# Side-chain replacements in a minibinder against a Reichenbachiella 8-oxo-dGTP diphosphatase

The target, an 8-oxo-dGTP diphosphatase from Reichenbachiella, is represented by this sequence: MGSEEIKSIFGNKVRVRVMGVLVQDQCVLLLNHSGLNDEDELWLPPGGGVEFGEHSKEALIREFKEEVNIPVKICDFLGVNEFISDELHAVELFFVVEQIGGKLRLGDDPEMSGNSILKEARWMNIQSLKQMNKNCLHGLFHGIESLDDLFDKQGFFNIGNNP

The starting minibinder has 67 residues: MTAREKAFALLAELEKKMPESAFEKVIINVRLEAYQPGESGEIEDMTEEEAEEIIEYLEEKLEEANQ

The site combines a target loop, Lys103 to Asp109, with strand residues including Gln24, Cys27, Glu120, Ala121 and Trp123. Helix 2 of the binder lies against the loop and the adjacent strand, the binder loop after it reaches target Trp123, and helix 3 meets target Arg105. All structures and binding effects here are computed, and would need confirming by experiment. Each variant is made from, and compared with, the best design so far, called the reference. Replacements always refer to the binder.

## p.Ile43Phe

The replacement p.Ile43Phe is predicted to be damaging. Binder Ile43 lies in a loop and has no persistent target contact, yet the phenylalanine variant cannot be placed reliably on the target. The contacts do not explain this result.

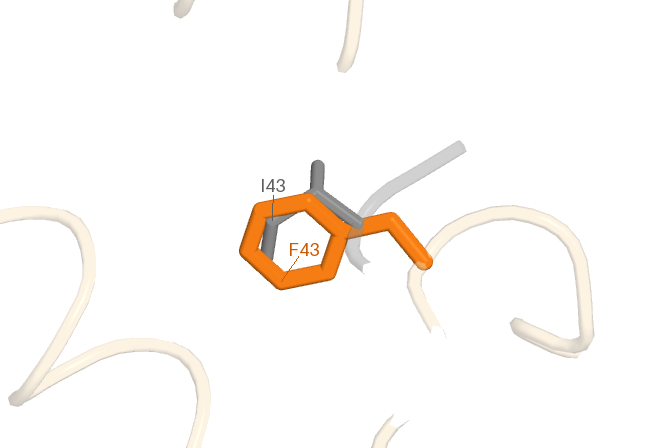
Close-up of p.Ile43Phe, with the old side chain gray and the new one orange; target residues, blue in close-ups, are too distant to be drawn here. Each close-up shows one of several predicted models, with close polar atoms joined by dashes; a bond that most other predictions lack is treated as absent in the text.

## p.Ile28Tyr + p.Asn29Gln + p.Pro37Met

Together, these replacements are predicted to be severely damaging. In the reference, binder Ile28 rests on target Glu120, Asn29 hydrogen-bonds to the backbone of target Leu106, and Pro37 sits against target Gln24, Cys27 and Trp123. The variant has no dependable binding mode. All three side chains grow, so crowding is plausible, but none can be singled out.

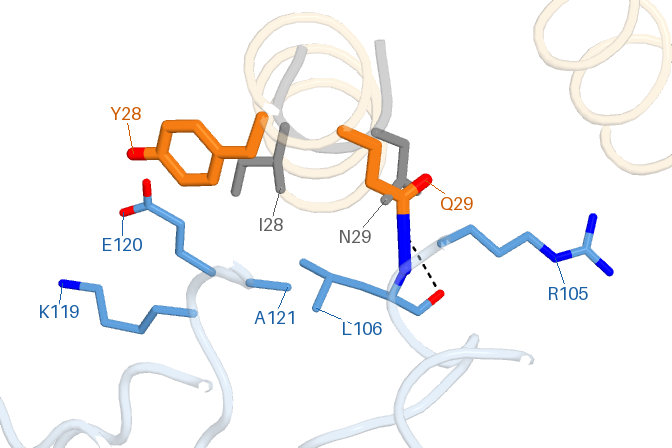
The replacements p.Asn29Gln and p.Ile28Tyr beside target Arg105, Leu106 and Glu120.

## p.Lys25Arg + p.Ile27Leu + p.Tyr35Phe

This combination is predicted to be advantageous and becomes the reference. On helix 2, binder Lys25 hydrogen-bonds to the backbone of target Gly107 and forms a salt bridge with target Asp108. Arg25 gives up the salt bridge but keeps the hydrogen bond, adds another to the backbone of target Leu118, and lies against target Leu106.

A guanidinium group can span separate carbonyls, which may account for the gain. Binder positions 27 and 35 make no lasting target contact before or after, although their contribution cannot be excluded.

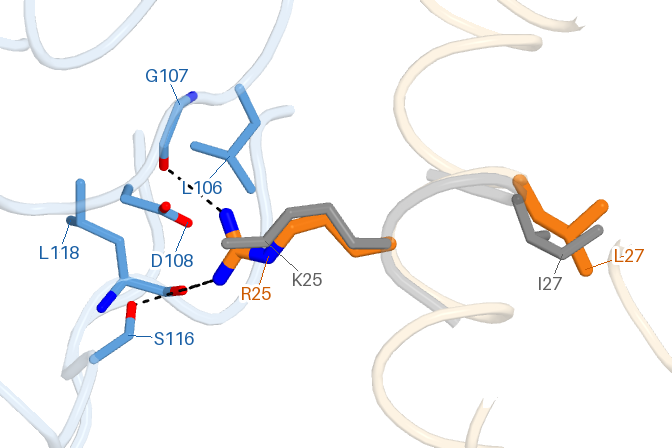
The replacements p.Lys25Arg and p.Ile27Leu with target Leu106, Gly107, Asp108 and Leu118.

## p.Arg25Ala + p.Glu33Arg + p.Tyr57Arg

The variant is predicted to be strongly damaging, and its position on the target is uncertain. Alanine cannot supply the hydrogen bonds of the binder's Arg25 side chain. Binder Glu33 and Tyr57 both contact target Arg105 in the reference, so arginines there would bring positive charge to an already basic patch. Either effect could contribute.

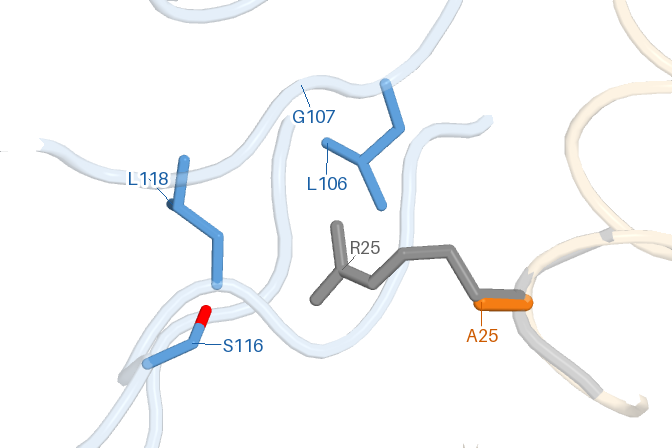
The replacement p.Arg25Ala, laid onto the reference pose, near target Leu106, Gly107 and Leu118.

## p.Glu33His + p.Glu53Ser + p.Tyr57Asp

A severely damaging effect is predicted for this set, which yields no credible complex. It removes the carboxylates that pair binder Glu33 with target Arg105 and binder Glu53 with target Lys103, along with the Tyr57 ring that rests on the same arginine. The new aspartate apparently cannot compensate, despite its complementary charge.

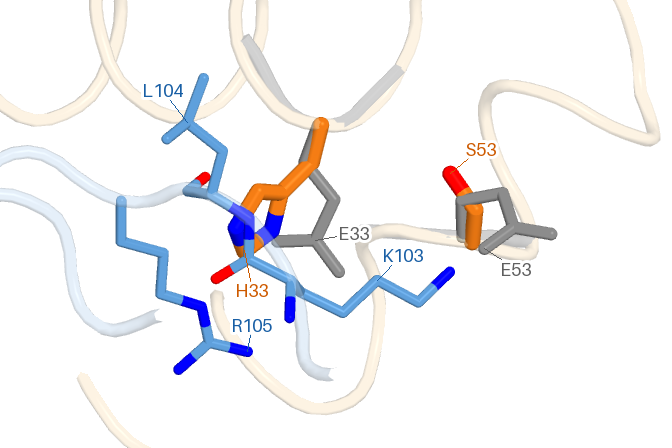
The replacements p.Glu33His and p.Glu53Ser, superimposed on the reference pose, with target Lys103, Leu104 and Arg105.

## p.Glu33Gln

On its own, p.Glu33Gln is predicted to be advantageous, and it is carried forward. Binder Gln33 still lies against target Lys103 but exchanges the salt bridge to target Arg105 for a hydrogen bond to the backbone of target Leu104. A backbone hydrogen bond also appears between binder Glu53 and target Lys103.

Glutamine has nearly the shape of glutamate, but its amide can donate a hydrogen bond. The inference is that engaging the target backbone is worth more at this position than matching the nearby charge.

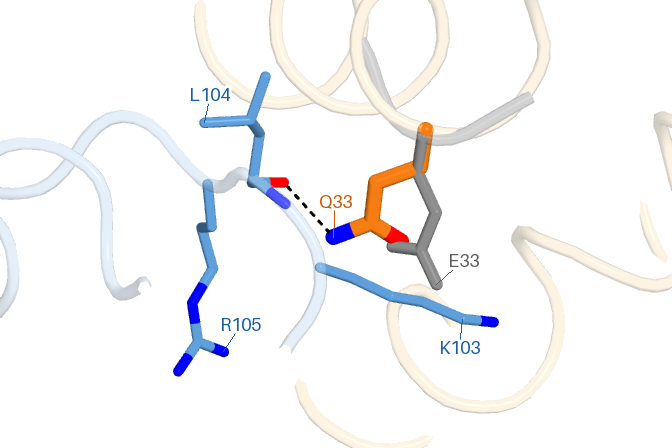
The replacement p.Glu33Gln against target Lys103, Leu104 and Arg105.

## p.Glu44Gly

The replacement p.Glu44Gly is predicted to be tolerated, with essentially no change, and the reference keeps Glu44. Neither residue at this binder loop position engages the target consistently, which fits a side chain that matters little to the interface.

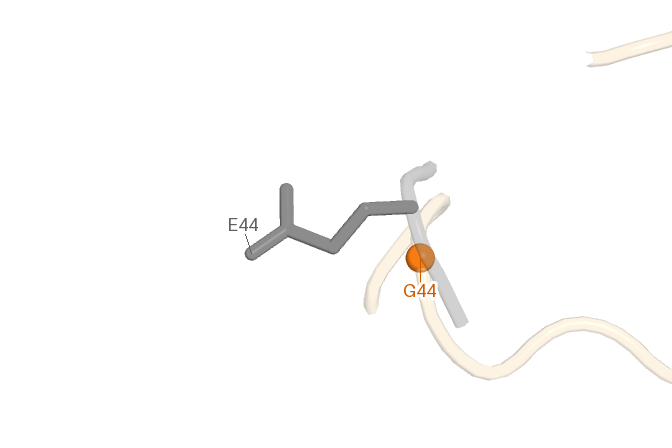
The replacement p.Glu44Gly, with no target residue near enough to be drawn.

## p.Arg25Lys + p.Ile28Gln + p.Glu60Gln

These replacements are predicted to be damaging. Binder Lys25 keeps the bond to target Gly107 but loses arginine's contacts with target Leu106 and Leu118, while Gln60 holds target Arg105 by a hydrogen bond in place of a salt bridge. Binder Asn29 also stops packing against target Leu106.

There are gains too: binder Gln28 stays on target Glu120 and bonds to the backbone of target Ala121, and binder Pro37 reaches target Asp25. They appear insufficient to offset the losses.

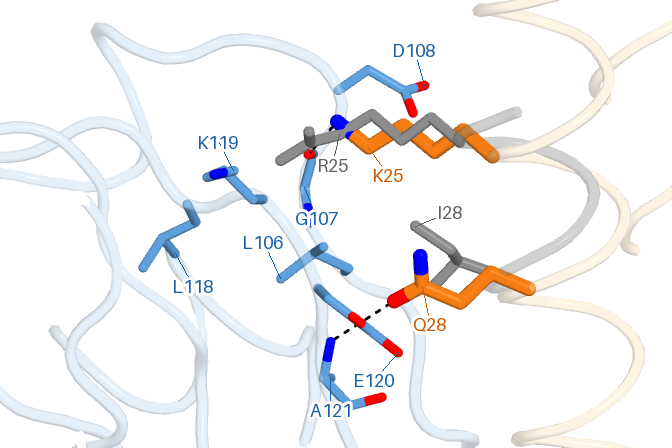
The replacements p.Arg25Lys and p.Ile28Gln among target Gly107, Leu118, Glu120 and Ala121.

## p.Ile28Val + p.Glu53Tyr + p.Tyr57Glu

The joint effect is predicted to be damaging. Binder Val28 touches target Leu106 instead of Glu120. Binder Tyr53 retains the backbone hydrogen bond with target Lys103, but packing takes the place of the salt bridge. Binder Glu57 forms salt bridges with target Lys103 and Arg105, where tyrosine lay against the latter.

Meanwhile, binder Glu60 loses its own bridge to that arginine, and Asn29 its packing against target Leu106. The new charge pairs may therefore only substitute for existing ones.

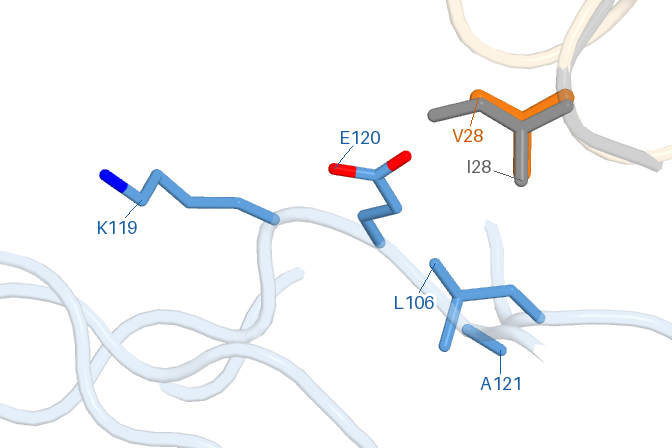
The replacement p.Ile28Val with target Leu106, Lys119, Glu120 and Ala121.

## p.Asn29Gln + p.Leu32Phe + p.Glu60Lys

This variant is predicted to be highly damaging, and no trustworthy arrangement of the two chains emerges. In the reference, binder Leu32 fits against target Leu104 and Ala121, one helical turn from the hydrogen bond made by Asn29. Enlarging both residues could displace helix 2, while Lys60 reverses a charge facing target Arg105. Their separate costs are unknown.

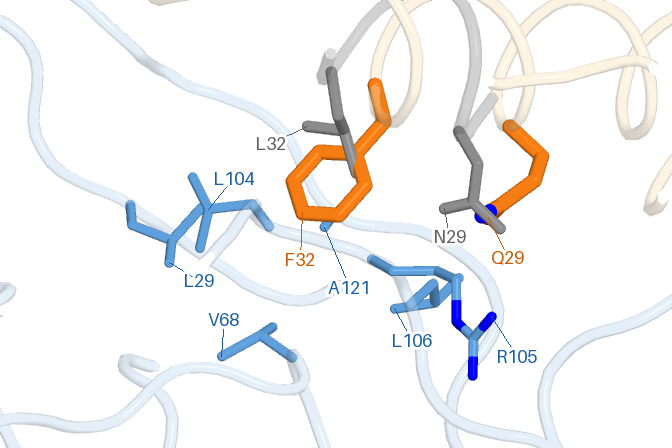
The replacements p.Leu32Phe and p.Asn29Gln near target Leu104, Arg105, Leu106 and Ala121.

## p.Gln33Arg

Alone, p.Gln33Arg is predicted to be severely damaging. Binder Gln33 bonds to the backbone of target Leu104, between the target's Lys103 and Arg105, whereas the arginine variant finds no well-defined pose. Arginine also donates hydrogen bonds, but its length and positive charge probably suit this basic stretch poorly.

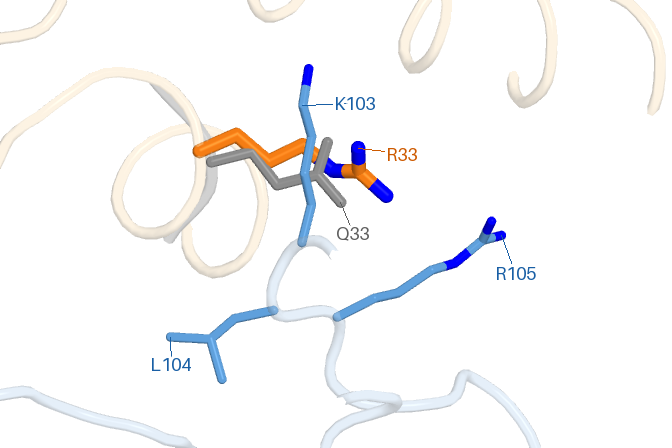
The replacement p.Gln33Arg beside target Lys103, Leu104 and Arg105.

## p.Pro37Ile

The loop replacement p.Pro37Ile is predicted to be damaging. Binder Ile37 keeps proline's contacts with target Gln24, Cys27 and Trp123 and adds target Asp25, so lost contacts are not the explanation. Proline's restricted backbone may help hold the binder loop in shape.

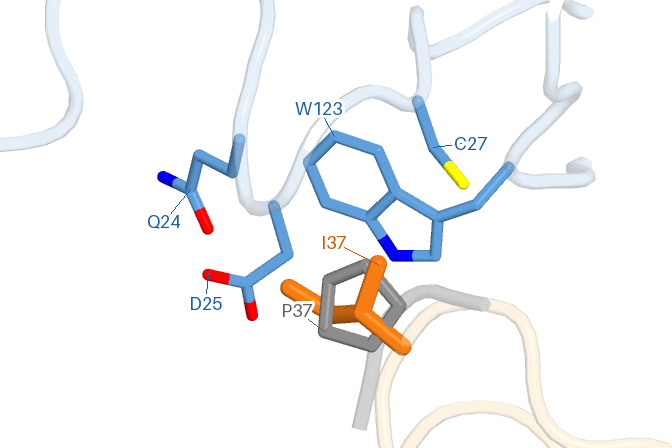
The replacement p.Pro37Ile with target Gln24, Asp25, Cys27 and Trp123.

## p.Leu32Val + p.Glu53Gln + p.Tyr57Lys

In combination, these are predicted to be strongly damaging, leaving the binding mode unresolved. Valine has less reach than binder Leu32 toward target Leu104 and Ala121, and is less suited to a helix. Binder Gln53 lacks the charge that pairs with target Lys103, and Lys57 would put a cation beside target Arg105. Any of these could be responsible.

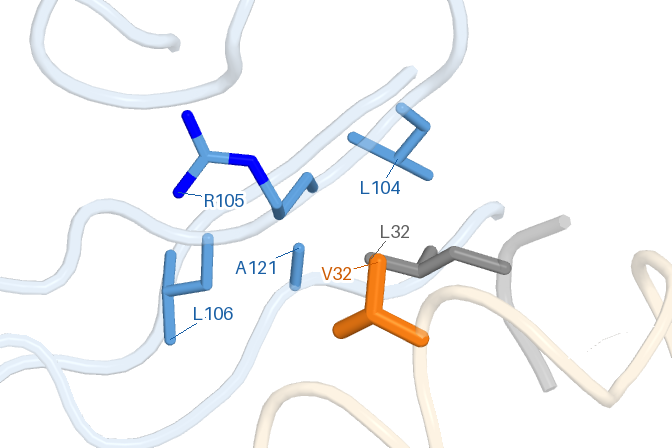
The replacement p.Leu32Val near target Leu104, Leu106 and Ala121.

## p.Leu32Gly

Glycine at binder position 32 is predicted to be severely damaging. The side chain that meets target Leu104 and Ala121 is gone, and the complex can no longer be modelled with confidence. This variant isolates the importance of Leu32, although lost hydrophobic packing and a more flexible helix are both plausible causes.

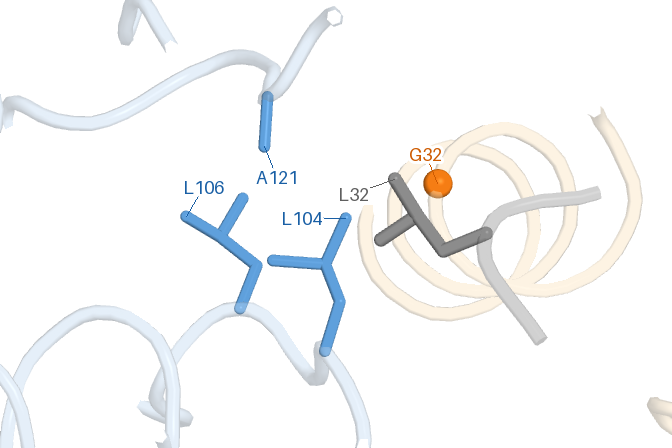
The replacement p.Leu32Gly opposite target Leu104, Leu106 and Ala121.

## p.Ser21Asp + p.Gln36Arg + p.Gly41Lys

This set is predicted to be advantageous, and all three replacements enter the reference. In the binder loop, Gln36 only grazes target Asp25, whereas Arg36 forms a salt bridge with it, and binder Pro37 now rests against the same aspartate. Binder positions 21 and 41 have no sustained target contact in either design. The new charge pair is the likeliest explanation, though it is not tested alone.

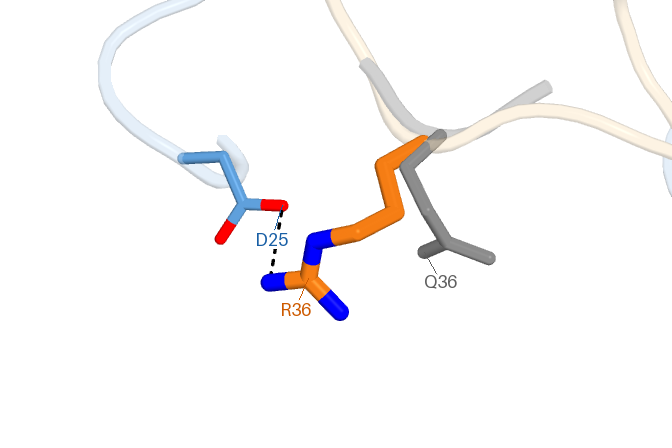
The replacement p.Gln36Arg with target Asp25.

## p.Asn29Ile

The replacement p.Asn29Ile is predicted to be damaging. Binder Ile29 preserves packing against target Arg105 and Leu106, but its hydrocarbon side chain cannot make asparagine's hydrogen bond to the Leu106 backbone. That bond thus appears to add something that packing alone does not.

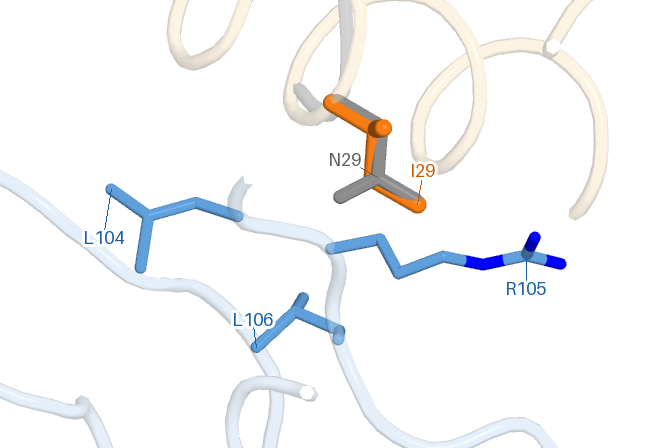
The replacement p.Asn29Ile against target Leu104, Arg105 and Leu106.

## p.Gln33Phe

Phenylalanine at binder position 33 is predicted to be highly damaging. Its ring lies across target Lys103, Leu104 and Arg105, but glutamine's hydrogen bond to the Leu104 backbone disappears. Since the starting glutamate also lacks this bond, the size of the penalty may additionally reflect a bulky, nonpolar ring covering polar backbone.

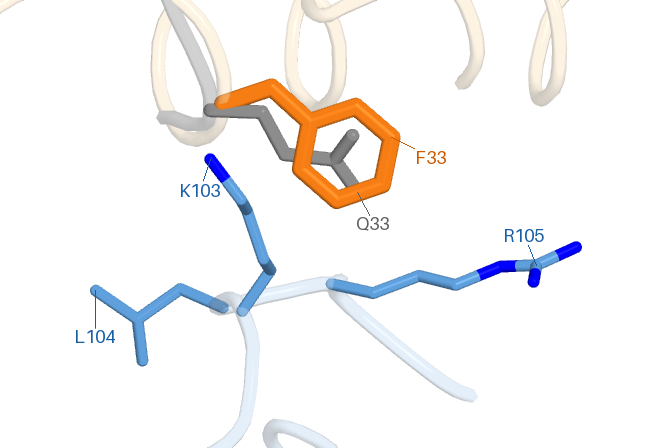
The replacement p.Gln33Phe with target Lys103, Leu104 and Arg105.

## p.Ile28Tyr + p.Asn29Tyr + p.Glu60Gln

This combination is predicted to be severely damaging and gives no reliable pose. Large rings replace binder Ile28, which meets target Glu120, and Asn29, which bonds to target Leu106, while Gln60 removes a charge partner of target Arg105. Crowding along helix 2 is a reasonable inference, as in the earlier variant containing Tyr28, but that replacement is never examined alone.

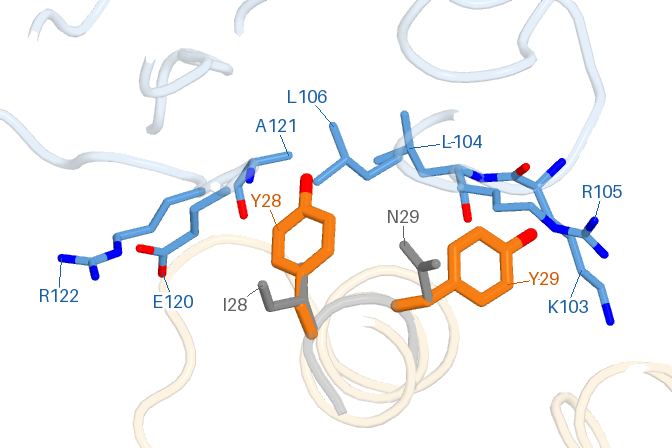
The replacements p.Asn29Tyr and p.Ile28Tyr, laid onto the reference pose, near target Arg105, Leu106, Glu120 and Ala121.

## The resulting design and the preferences of the site

The best design carries p.Ser21Asp + p.Lys25Arg + p.Ile27Leu + p.Glu33Gln + p.Tyr35Phe + p.Gln36Arg + p.Gly41Lys. Relative to the start, this set is predicted to be strongly advantageous, and the interface is modelled with confidence.

Its sequence is: MTAREKAFALLAELEKKMPEDAFERVLINVRLQAFRPGESKEIEDMTEEEAEEIIEYLEEKLEEANQ

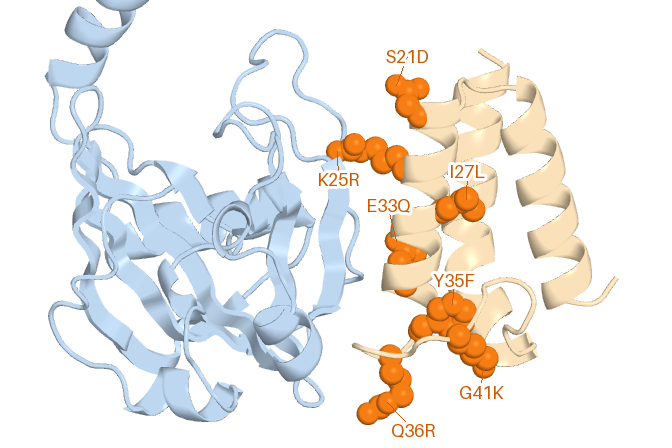
The whole final complex, with the target pale blue, the binder pale orange and the side chains that differ from the start as orange spheres.

The predictions favor a binder whose helix 2 offers hydrogen bonds to the target backbone: Arg25 to target Gly107 and Leu118, Asn29 to target Leu106, and the neutral amide of Gln33 to target Leu104. Between these, they favor medium-sized aliphatic side chains, with binder Leu32 against target Leu104 and Ala121, and Ile28 against target Glu120. In the following loop, binder Pro37 covers the patch around target Trp123, while a positive residue at 36 pairs with target Asp25. On helix 3, acidic Glu53 and Glu60 complement target Lys103 and Arg105, and aromatic Tyr57 lies against that arginine.

Single replacements support the choices at binder positions 29, 32, 33 and 37; the other interface preferences rest on combined changes. The predictions argue against stripping the side chain from position 32, placing arginine or phenylalanine at 33, or substituting isoleucine at 29 or 37, and, away from the interface, against phenylalanine at 43. Less directly, they disfavor added bulk at 28, 29 and 32 and positive charge facing target Lys103 and Arg105. Along the target loop, they favor well-matched hydrogen bonds over broader contact alone.